# A nanobody against a STAS/SEC14 domain-containing protein

The starting design was a nanobody that sat across a helix of a bacterial STAS/SEC14 domain-containing protein and reached a neighbouring loop with its CDR3. Every structure and effect described here was predicted, and none was measured.

Target sequence: MLEILDSRDDVIAIKMSHKITGADLETTMDCLVEALAKHEIIHVFVETEAIDGIEISALPSHMARAMPLFGKLDRFGRVAVVADQAWVRLESRLESALLPNISYRAYTPEEREQALAWACGISP

Starting nanobody: QVQLQESGGGLVQAGGSLRLSCAASGSISSGDLMGWYRQAPGKQREFVAISLLDLTEYAGSVKGRFTISRDNAKNTVYLQMNSLEPEDTAVYYCNVRIGLVEYWGQGTQVTVSA

Backbone model:
């Protein structure tokens, strides 16, 4: 399930929970593409809760849309991940180490407001 | 495709130590998540510890007392449990995550007596 959260125009804020559908992936990609059309640098706030699957049949189409973004990583400033599951947080910490040009941080649900403030550039 | 076998559970007095082992069949890379969860009677399964490459994370209730480690050559993950408390009594489950696919062991009982 996907929920689009209210945020600044240059901050994509979303919540994902349980099973991630092909429609969820398409909506997320539409939001990213639209924000990149309006802003040189965008930021991301992602909240995850009880992730237990993804629609596998949607992955080839989603990867085809996502591939060009790997050439645009310098257009991403801050990425905050708020996850209730330890495996999501640990995967995010690995991504942070592999992508040193993106400010990538993982947070617990108790740190949600801190994560949002940081993603929006309100706090250091 | 992956089978997990836990061992090392048992009965121990409070303040004691146990070392759990979990051997995985099949190919596990250091880039795959391996971890431990536990379930006490009448409670939901809860996270204990997880390992990915050199990264680890612990549940707050066990941090400083439990240590996860892995031997990638043997496809084995360990949980060293020190300063055990009666509240640590549970069935401990090994978990491996490869992408979005999870594999679980049968569980091993740990009982900590007062």
């Amino acid at each position: 399930m996907l929920e689009i959260l209210d945020s600044r125009d240059d901050v994509i804020a979303i919540k994902m929970s349980h099973k991630i559908t092909g429609a969820d992936l398409e909506t997320t990609m539409d939001c990213l593409v639209e924000a990149l059309a309006k802003h040189e640098i965008i930021h991301v706030f992602v909240e995850t809760e009880a992730i237990d699957g993804i629609e596998i049949s949607a992955l080839p189409s989603h990867m085809a849309r996502a591939m060009p973004l790997f050439g645009k990583l310098d257009r991403f400033g801050r990425v905050a991940v708020v996850a209730d599951q330890a495996w999501v947080r640990l995967e995010s910490r690995l991504e942070s180490a592999l992508l040193p040009n993106i400010s990538y941080r993982a947070y617990t649900p108790e740190e949600r407001e801190q994560a949002l403030a940081w993603a929006c550039g309100i706090s250091p | 495709q992956v089978q997990l076998q836990e061992s090392g559970g048992g009965l121990v007095q409070a303040g004691g130590s146990l070392r759990l082992s979990c051997a995985a069949s099949g190919s596990i890379s250091s880039g795959d998540l391996m971890g431990w969860y536990r379930q006490a009677p009448g409670k939901q399964r809860e996270f204990v510890a997880i390992s990915l490459l050199d990264l680890t994370e612990y549940a707050g209730s066990v941090k400083g007392r439990f240590t996860i480690s892995r031997d990638n050559a043997k496809n084995t993950v360990y949980l060293q449990m020190n300063s055990l408390e009666p509240e640590d009594t549970a069935v401990y489950y090994c978990n491996v995550r490869i992408g979005l696919v999870e594999y679980w062991g049968q569980g091993t009982q740990v009982t900590v007596s007062a």

Residues are numbered sequentially along each chain, without an antibody scheme. The target helix offered a largely hydrophobic face of A86, W87, L90 and L94, bordered by the charged R89, E91 and R93. The binder covered it with L33 of CDR1, framework F47, and I50, L52, L53 and L55 of CDR2, while its T56 and E57 made polar contacts with the arginines. In CDR3, R97 lay against target W87, and L100 met I54 in the target loop.

## The helix face and the neighbouring loop

The first candidate carried the binder swaps L55R and L100K. L55 had rested on target L90, R93 and L94, and L100 on target I54. As long as both swaps were included, the binder was predicted to fall far short of the starting design. No reliable binding arrangement emerged, plausibly because positive charges had entered hydrophobic contacts, one beside target R93. The start remained the parent sequence, the best design so far and the basis for the next candidate.

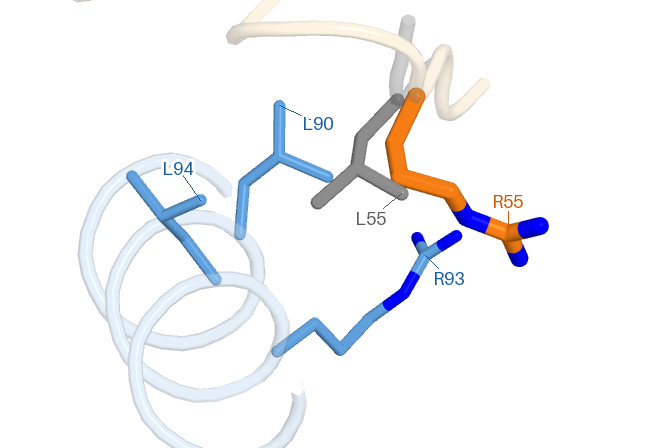
Binder swap L55R is overlaid on the earlier pose, with the old side chain gray, the new one orange and target L90, R93 and L94 blue. These views use one predicted model apiece and draw its polar contacts as dashes; only those that persist from model to model count as bonds in the text.

Next came L33F and I50L. Binder L33 had touched target W87, L90 and E91, and I50 had touched A86, W87 and L90. Should these swaps be made, the prediction ran, recognition would improve, and both entered the parent sequence. L50 kept the same partners, while F33 and binder L52 both lost E91. Binder L100 gained target G53 and W87, suggesting a better seating of CDR3, though neither swap could be credited alone.

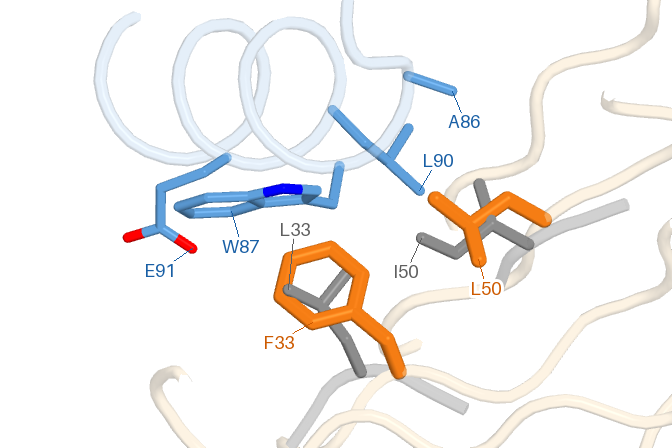
Binder swaps L33F and I50L are shown with target A86, W87, L90 and E91.

L100W and E102Q altered CDR3, where L100 lay against target G53, I54 and W87 and E102 had no lasting contact. The pair appeared beneficial to predicted binding and was carried forward. W100 kept the leucine's partners and added target I51 and D52, while binder E57 gained a salt bridge to target R93. Q102 stayed unengaged, so the broad indole ring spanning loop and helix was the likelier cause, although removing a charge may also have mattered.

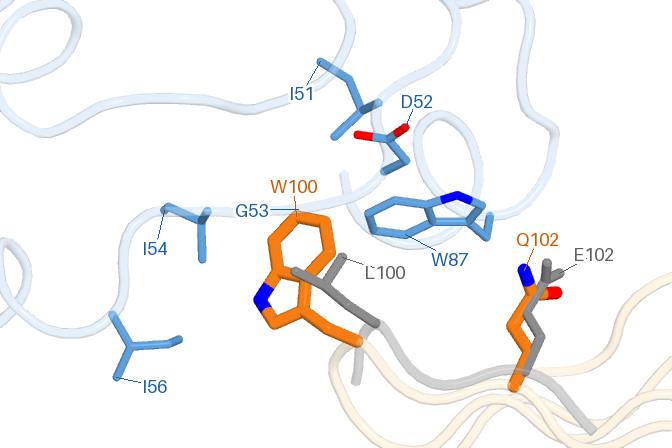
Binder swaps L100W and E102Q appear with target I51, D52, G53, I54 and W87.

F33G and W100F changed the rings on either of two approaches to target W87: F33 also met target L90, and W100 the loop from I51 to I54. With these swaps included, the binder was expected to underperform the parent sequence by a wide margin. It could not be placed with confidence. Deleting one side chain and shrinking the other probably left too little surface around W87.

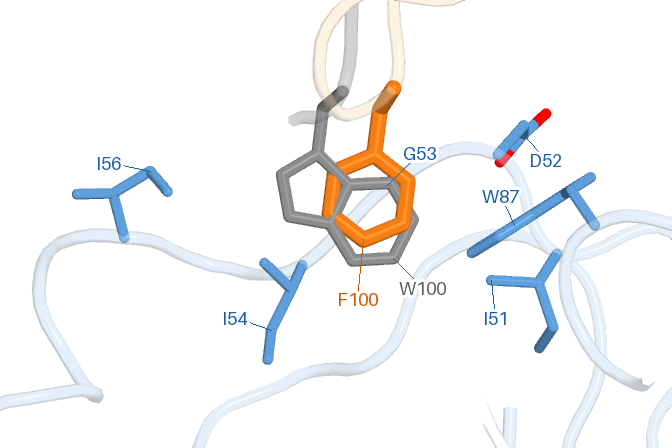
Binder swap W100F is shown beside target I51, D52, G53, I54 and W87.

F33R was then paired with L50F. Both old residues had contacted target W87 and L90, and L50 also reached A86. Were these swaps made, recognition was predicted to deteriorate sharply. The complex had no dependable geometry. A charge on the hydrophobic face, a ring too bulky for position 50, or both could have been responsible.

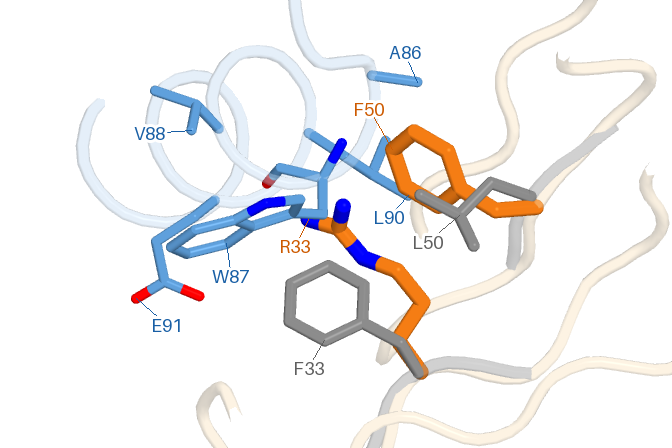
Binder swaps F33R and L50F are overlaid on the earlier pose near target A86, W87, L90 and E91.

## CDR2 along the helix

T56E and E57M fell at the polar edge, where the backbone of binder T56 hydrogen-bonded to target R93 and E57 formed salt bridges with R89 and R93. The pair appeared highly detrimental to computed binding, and the binder's position became uncertain. Methionine could not form those salt bridges, and an acid one position earlier apparently did not compensate.

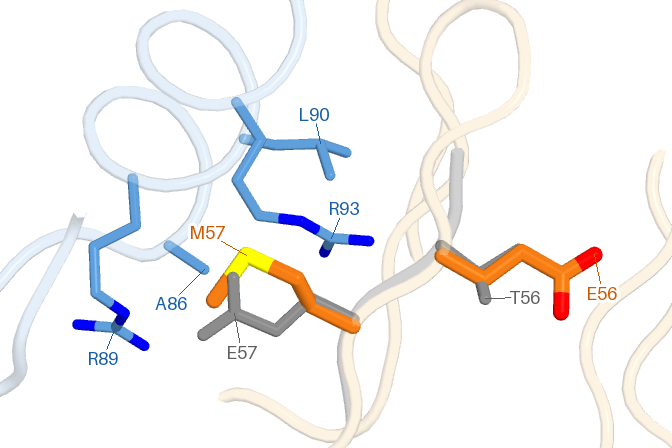
Binder swaps T56E and E57M are superimposed on the earlier pose beside target R89 and R93.

L53F and L55F replaced leucines that both touched target L94, with L55 also meeting L90 and R93. As long as these swaps were present, the binder was predicted to track the parent sequence closely, and they were not adopted. The phenylalanines kept the same partners, while binder E57 lost its bridge to R93. This end of the interface seemed to have room for larger hydrophobic groups without rewarding them.

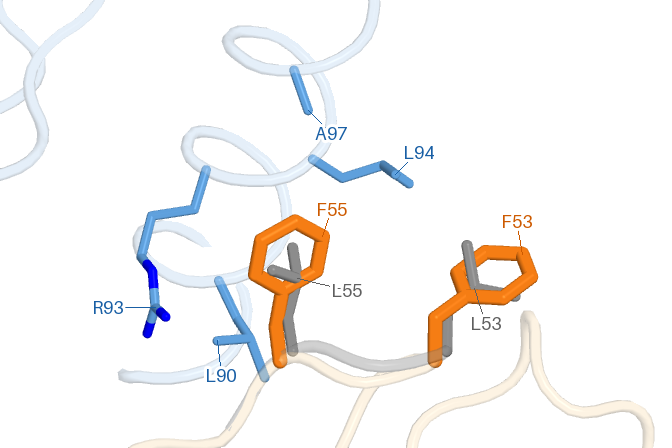
Binder swaps L53F and L55F are shown with target L90, R93, L94 and A97.

Another candidate combined L50V with S51W. Binder L50 had covered target A86, W87 and L90, whereas S51 only grazed L90. Should both be made, modelled recognition would deteriorate greatly. V50 retained only L90, and W51 still scarcely reached it, although binder E57 gained contact with A86. Valine was probably too short for its site, and the tryptophan supplied bulk without useful packing.

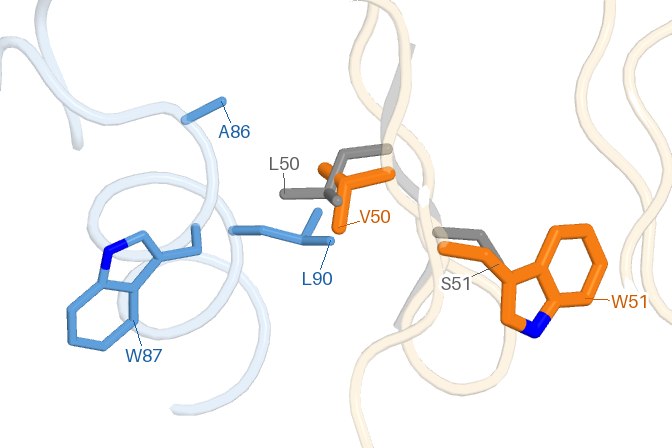
Binder swaps L50V and S51W appear with target A86, W87 and L90.

L53V and L55Y returned to the leucines over target L94, the second of which also touched L90 and R93. These swaps appeared severely detrimental to predicted binding, leaving no trustworthy pose. Since phenylalanine had been tolerated at both sites, the tyrosine hydroxyl or the shorter, branched valine was a likelier cause than an aromatic ring as such.

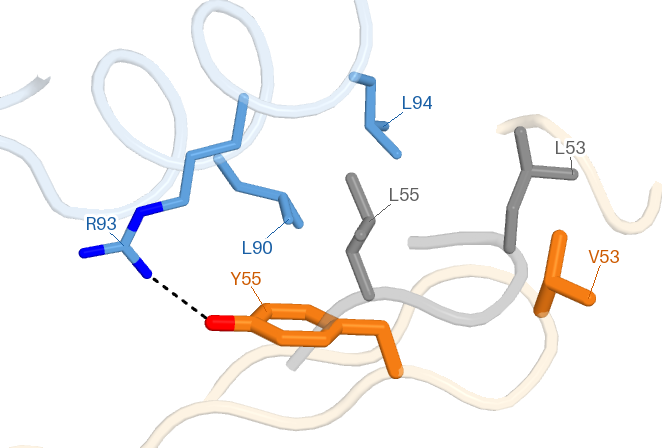
Binder swaps L53V and L55Y are drawn with target L90, R93 and L94.

## Around target W87 and E91

S30A and F33I changed CDR1, where S30 had no persistent partner and F33 lay on target W87 and L90. With both included, the binder was predicted to outbind the parent sequence, and it became the new parent. A30 remained unengaged. I33 kept the old contacts and added target E91, which binder L52 also regained, while binder L50 and L55 lost L90. A compact aliphatic residue may have let the helix settle more favorably, though its effect was not separated from that of S30A.

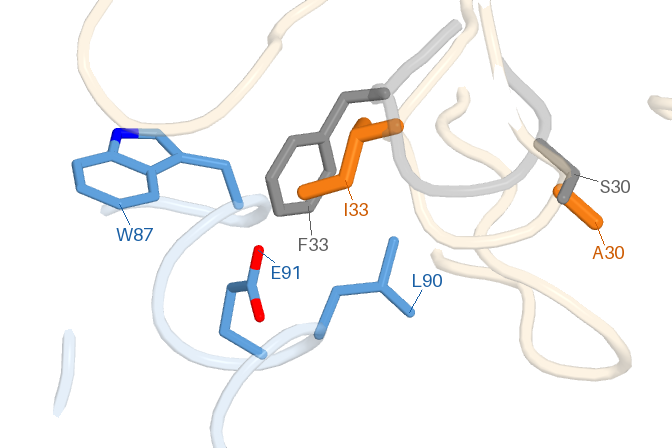
Binder swaps S30A and F33I are shown with target W87, L90 and E91.

I33V and R97A shortened binder residues that both met target W87, with I33 also touching L90 and E91. If these swaps were made, recognition was expected to deteriorate steeply. No convincing complex formed in the prediction. Arginine can lay its long side chain along an indole ring, so trimming it together with I33 probably uncovered W87.

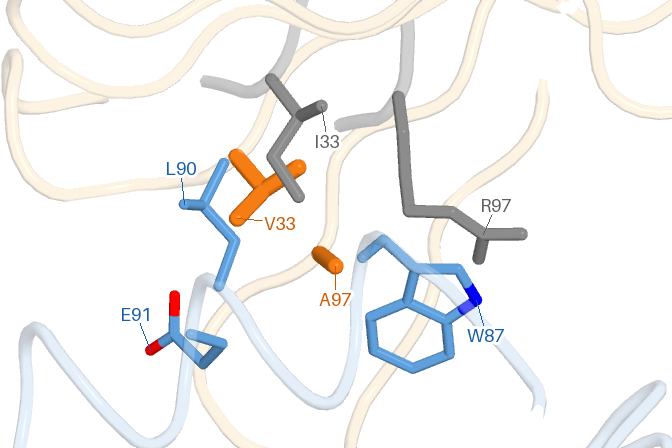
Binder swaps I33V and R97A appear beside target W87, L90 and E91.

## CDR2 and CDR3 across the site

L52M accompanied E57R. Binder L52 had contacted target L90, E91 and L94, and E57 had paired with R89 and R93. The combination appeared strongly detrimental to modelled binding, with no settled pose. Repulsion between the new arginine and those of the target was the simplest explanation, although methionine may have contributed.

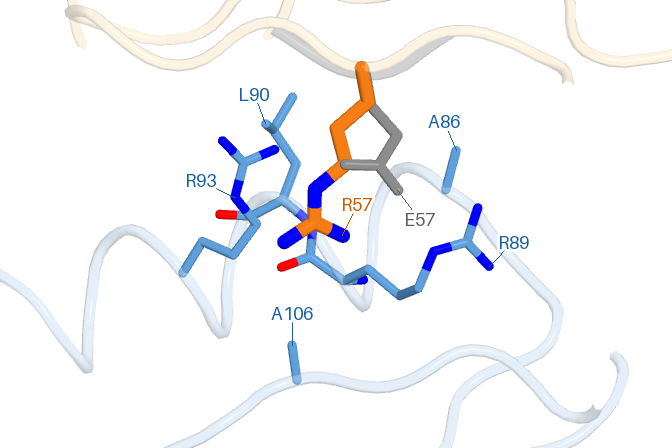
Binder swap E57R is overlaid on the earlier pose near target A86, R89, L90 and R93.

S51N and L52V changed a serine that only brushed target L90 and a leucine spanning L90, E91 and L94. As long as these swaps were included, predicted binding stayed close to that of the parent sequence, which was retained. N51 remained marginal, and V52 touched only L90. The reach from position 52 to E91 and L94 therefore seemed dispensable in this setting.

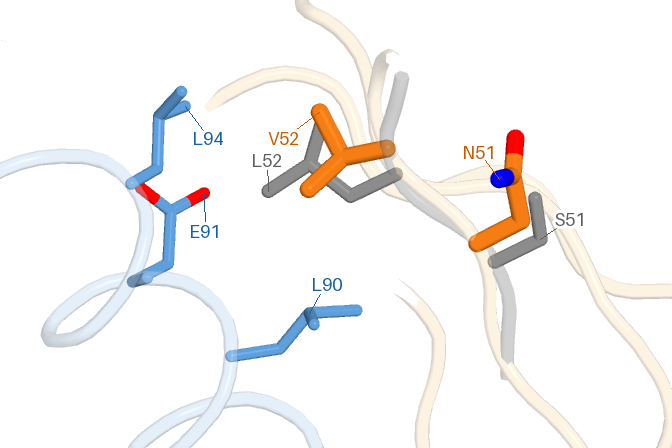
Binder swaps S51N and L52V are shown with target L90, E91 and L94.

L50I and W100L restored starting residues. In the parent sequence, L50 touched target A86 and W87, and W100 touched I51, G53, I54 and W87. Should both be reverted, computed recognition would deteriorate markedly. L100 lost target I51, while target L90 gained binder I50 and L55 but lost I33. The result supported the value of tryptophan's reach into the loop, without excluding a cost at position 50.

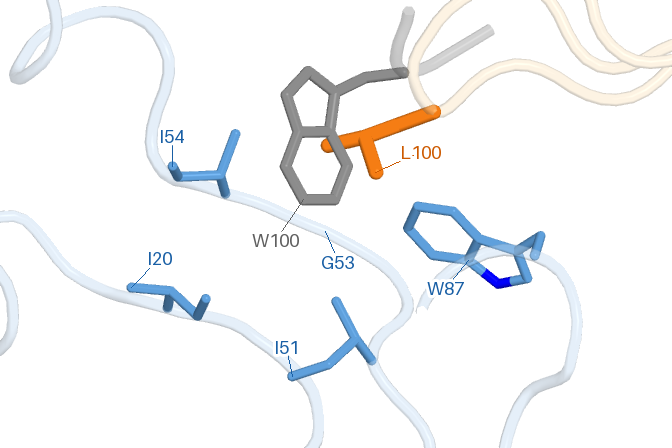
Binder swap W100L is drawn with target I20, I51, G53, I54 and W87.

L52Y and R97N replaced the leucine on target L90, E91 and L94 and the arginine on target W87. Together they appeared very detrimental to predicted binding, and no clear docking position remained. Asparagine probably lacked the length to cover W87, while tyrosine may have crowded the helix.

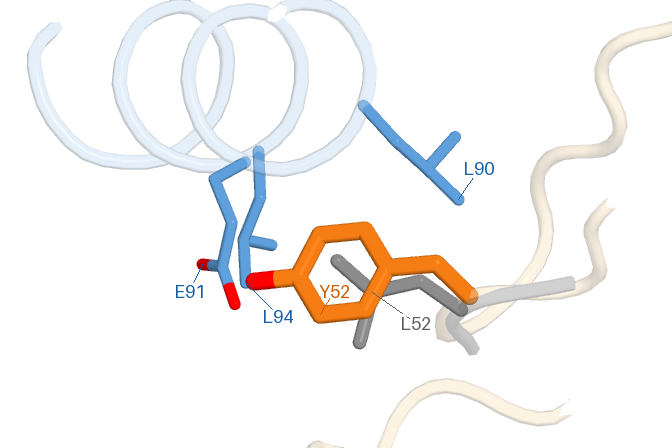
Binder swap L52Y is superimposed on the earlier pose beside target L90, E91 and L94.

L52I was combined with E57P, altering the same leucine and the glutamate that bridged target R89 and R93. With these swaps in place, the binder was predicted to trail the parent sequence badly. Its placement was unresolved. Because the similarly branched valine had been tolerated at position 52, suspicion fell mainly on proline, which removed the charge and constrained the backbone.

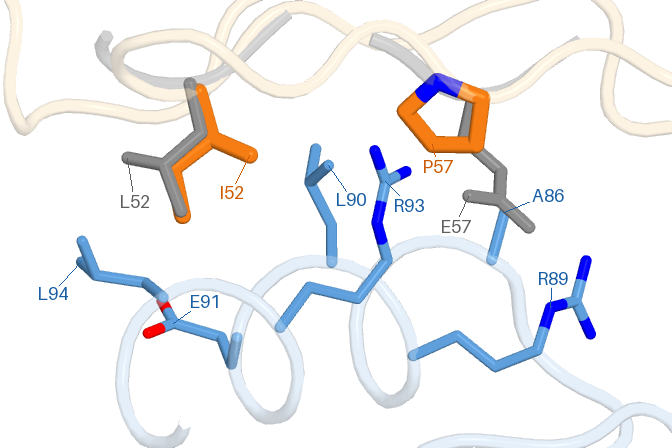
Binder swaps L52I and E57P are overlaid on the earlier pose with target R89, L90, E91, R93 and L94.

S51W and R97L changed the serine at the fringe of target L90 and the arginine against target W87. Were both made, recognition was predicted to deteriorate severely, and no reliable arrangement was found. Leucine may have been a poor substitute for arginine's length and charge, but S51W had also featured in an earlier large loss, so the cause stayed ambiguous.

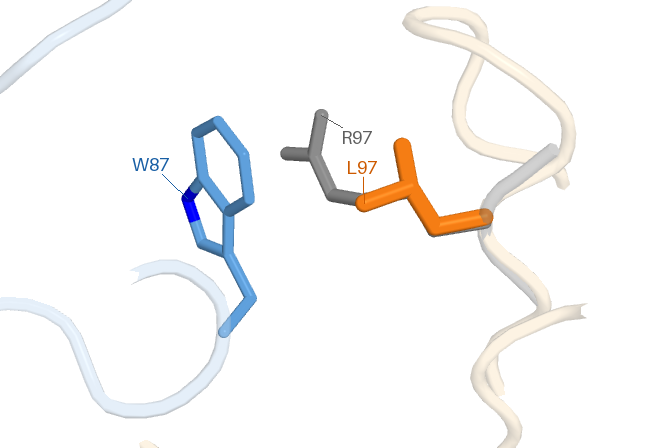
Binder swap R97L is superimposed on the earlier pose next to target W87.

## The interface as a whole

The best design overall was the candidate that introduced S30A and F33I. Relative to the start it carried S30A, L33I, I50L, L100W and E102Q, and it was predicted to bind far better, with a confidently modelled interface.

Final nanobody: QVQLQESGGGLVQAGGSLRLSCAASGSISAGDIMGWYRQAPGKQREFVALSLLDLTEYAGSVKGRFTISRDNAKNTVYLQMNSLEPEDTAVYYCNVRIGWVQYWGQGTQVTVSA

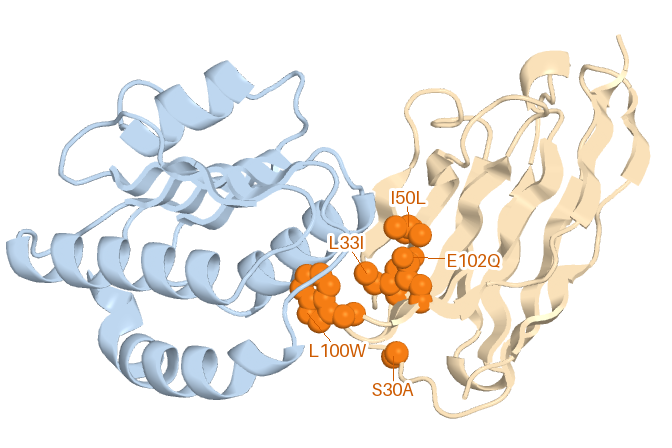
The final complex is shown with the target pale blue, the binder pale orange and the side chains that differ from the start as orange spheres.

The predictions favored a binder that enclosed target W87 and extended onto the adjacent loop. That meant a substantial hydrophobic residue at binder position 33, preferably isoleucine, with leucine at 50, arginine at 97 and tryptophan at 100, while F47 covered target A86. Farther along the helix, leucines at binder positions 52, 53 and 55 suited the surface around target L94, with some latitude for valine at 52 or phenylalanines at 53 and 55. At the charged edge, they favored glutamate at binder position 57 facing target R89 and R93, beside the backbone hydrogen bond from T56.

Because swaps came in pairs, each individual preference remained an inference. On that footing, the predictions argued against new positive charges on the hydrophobic contacts, very short side chains around target W87, large rings at binder positions 50 to 52, tyrosine at 55, and giving up binder E57, R97 or W100.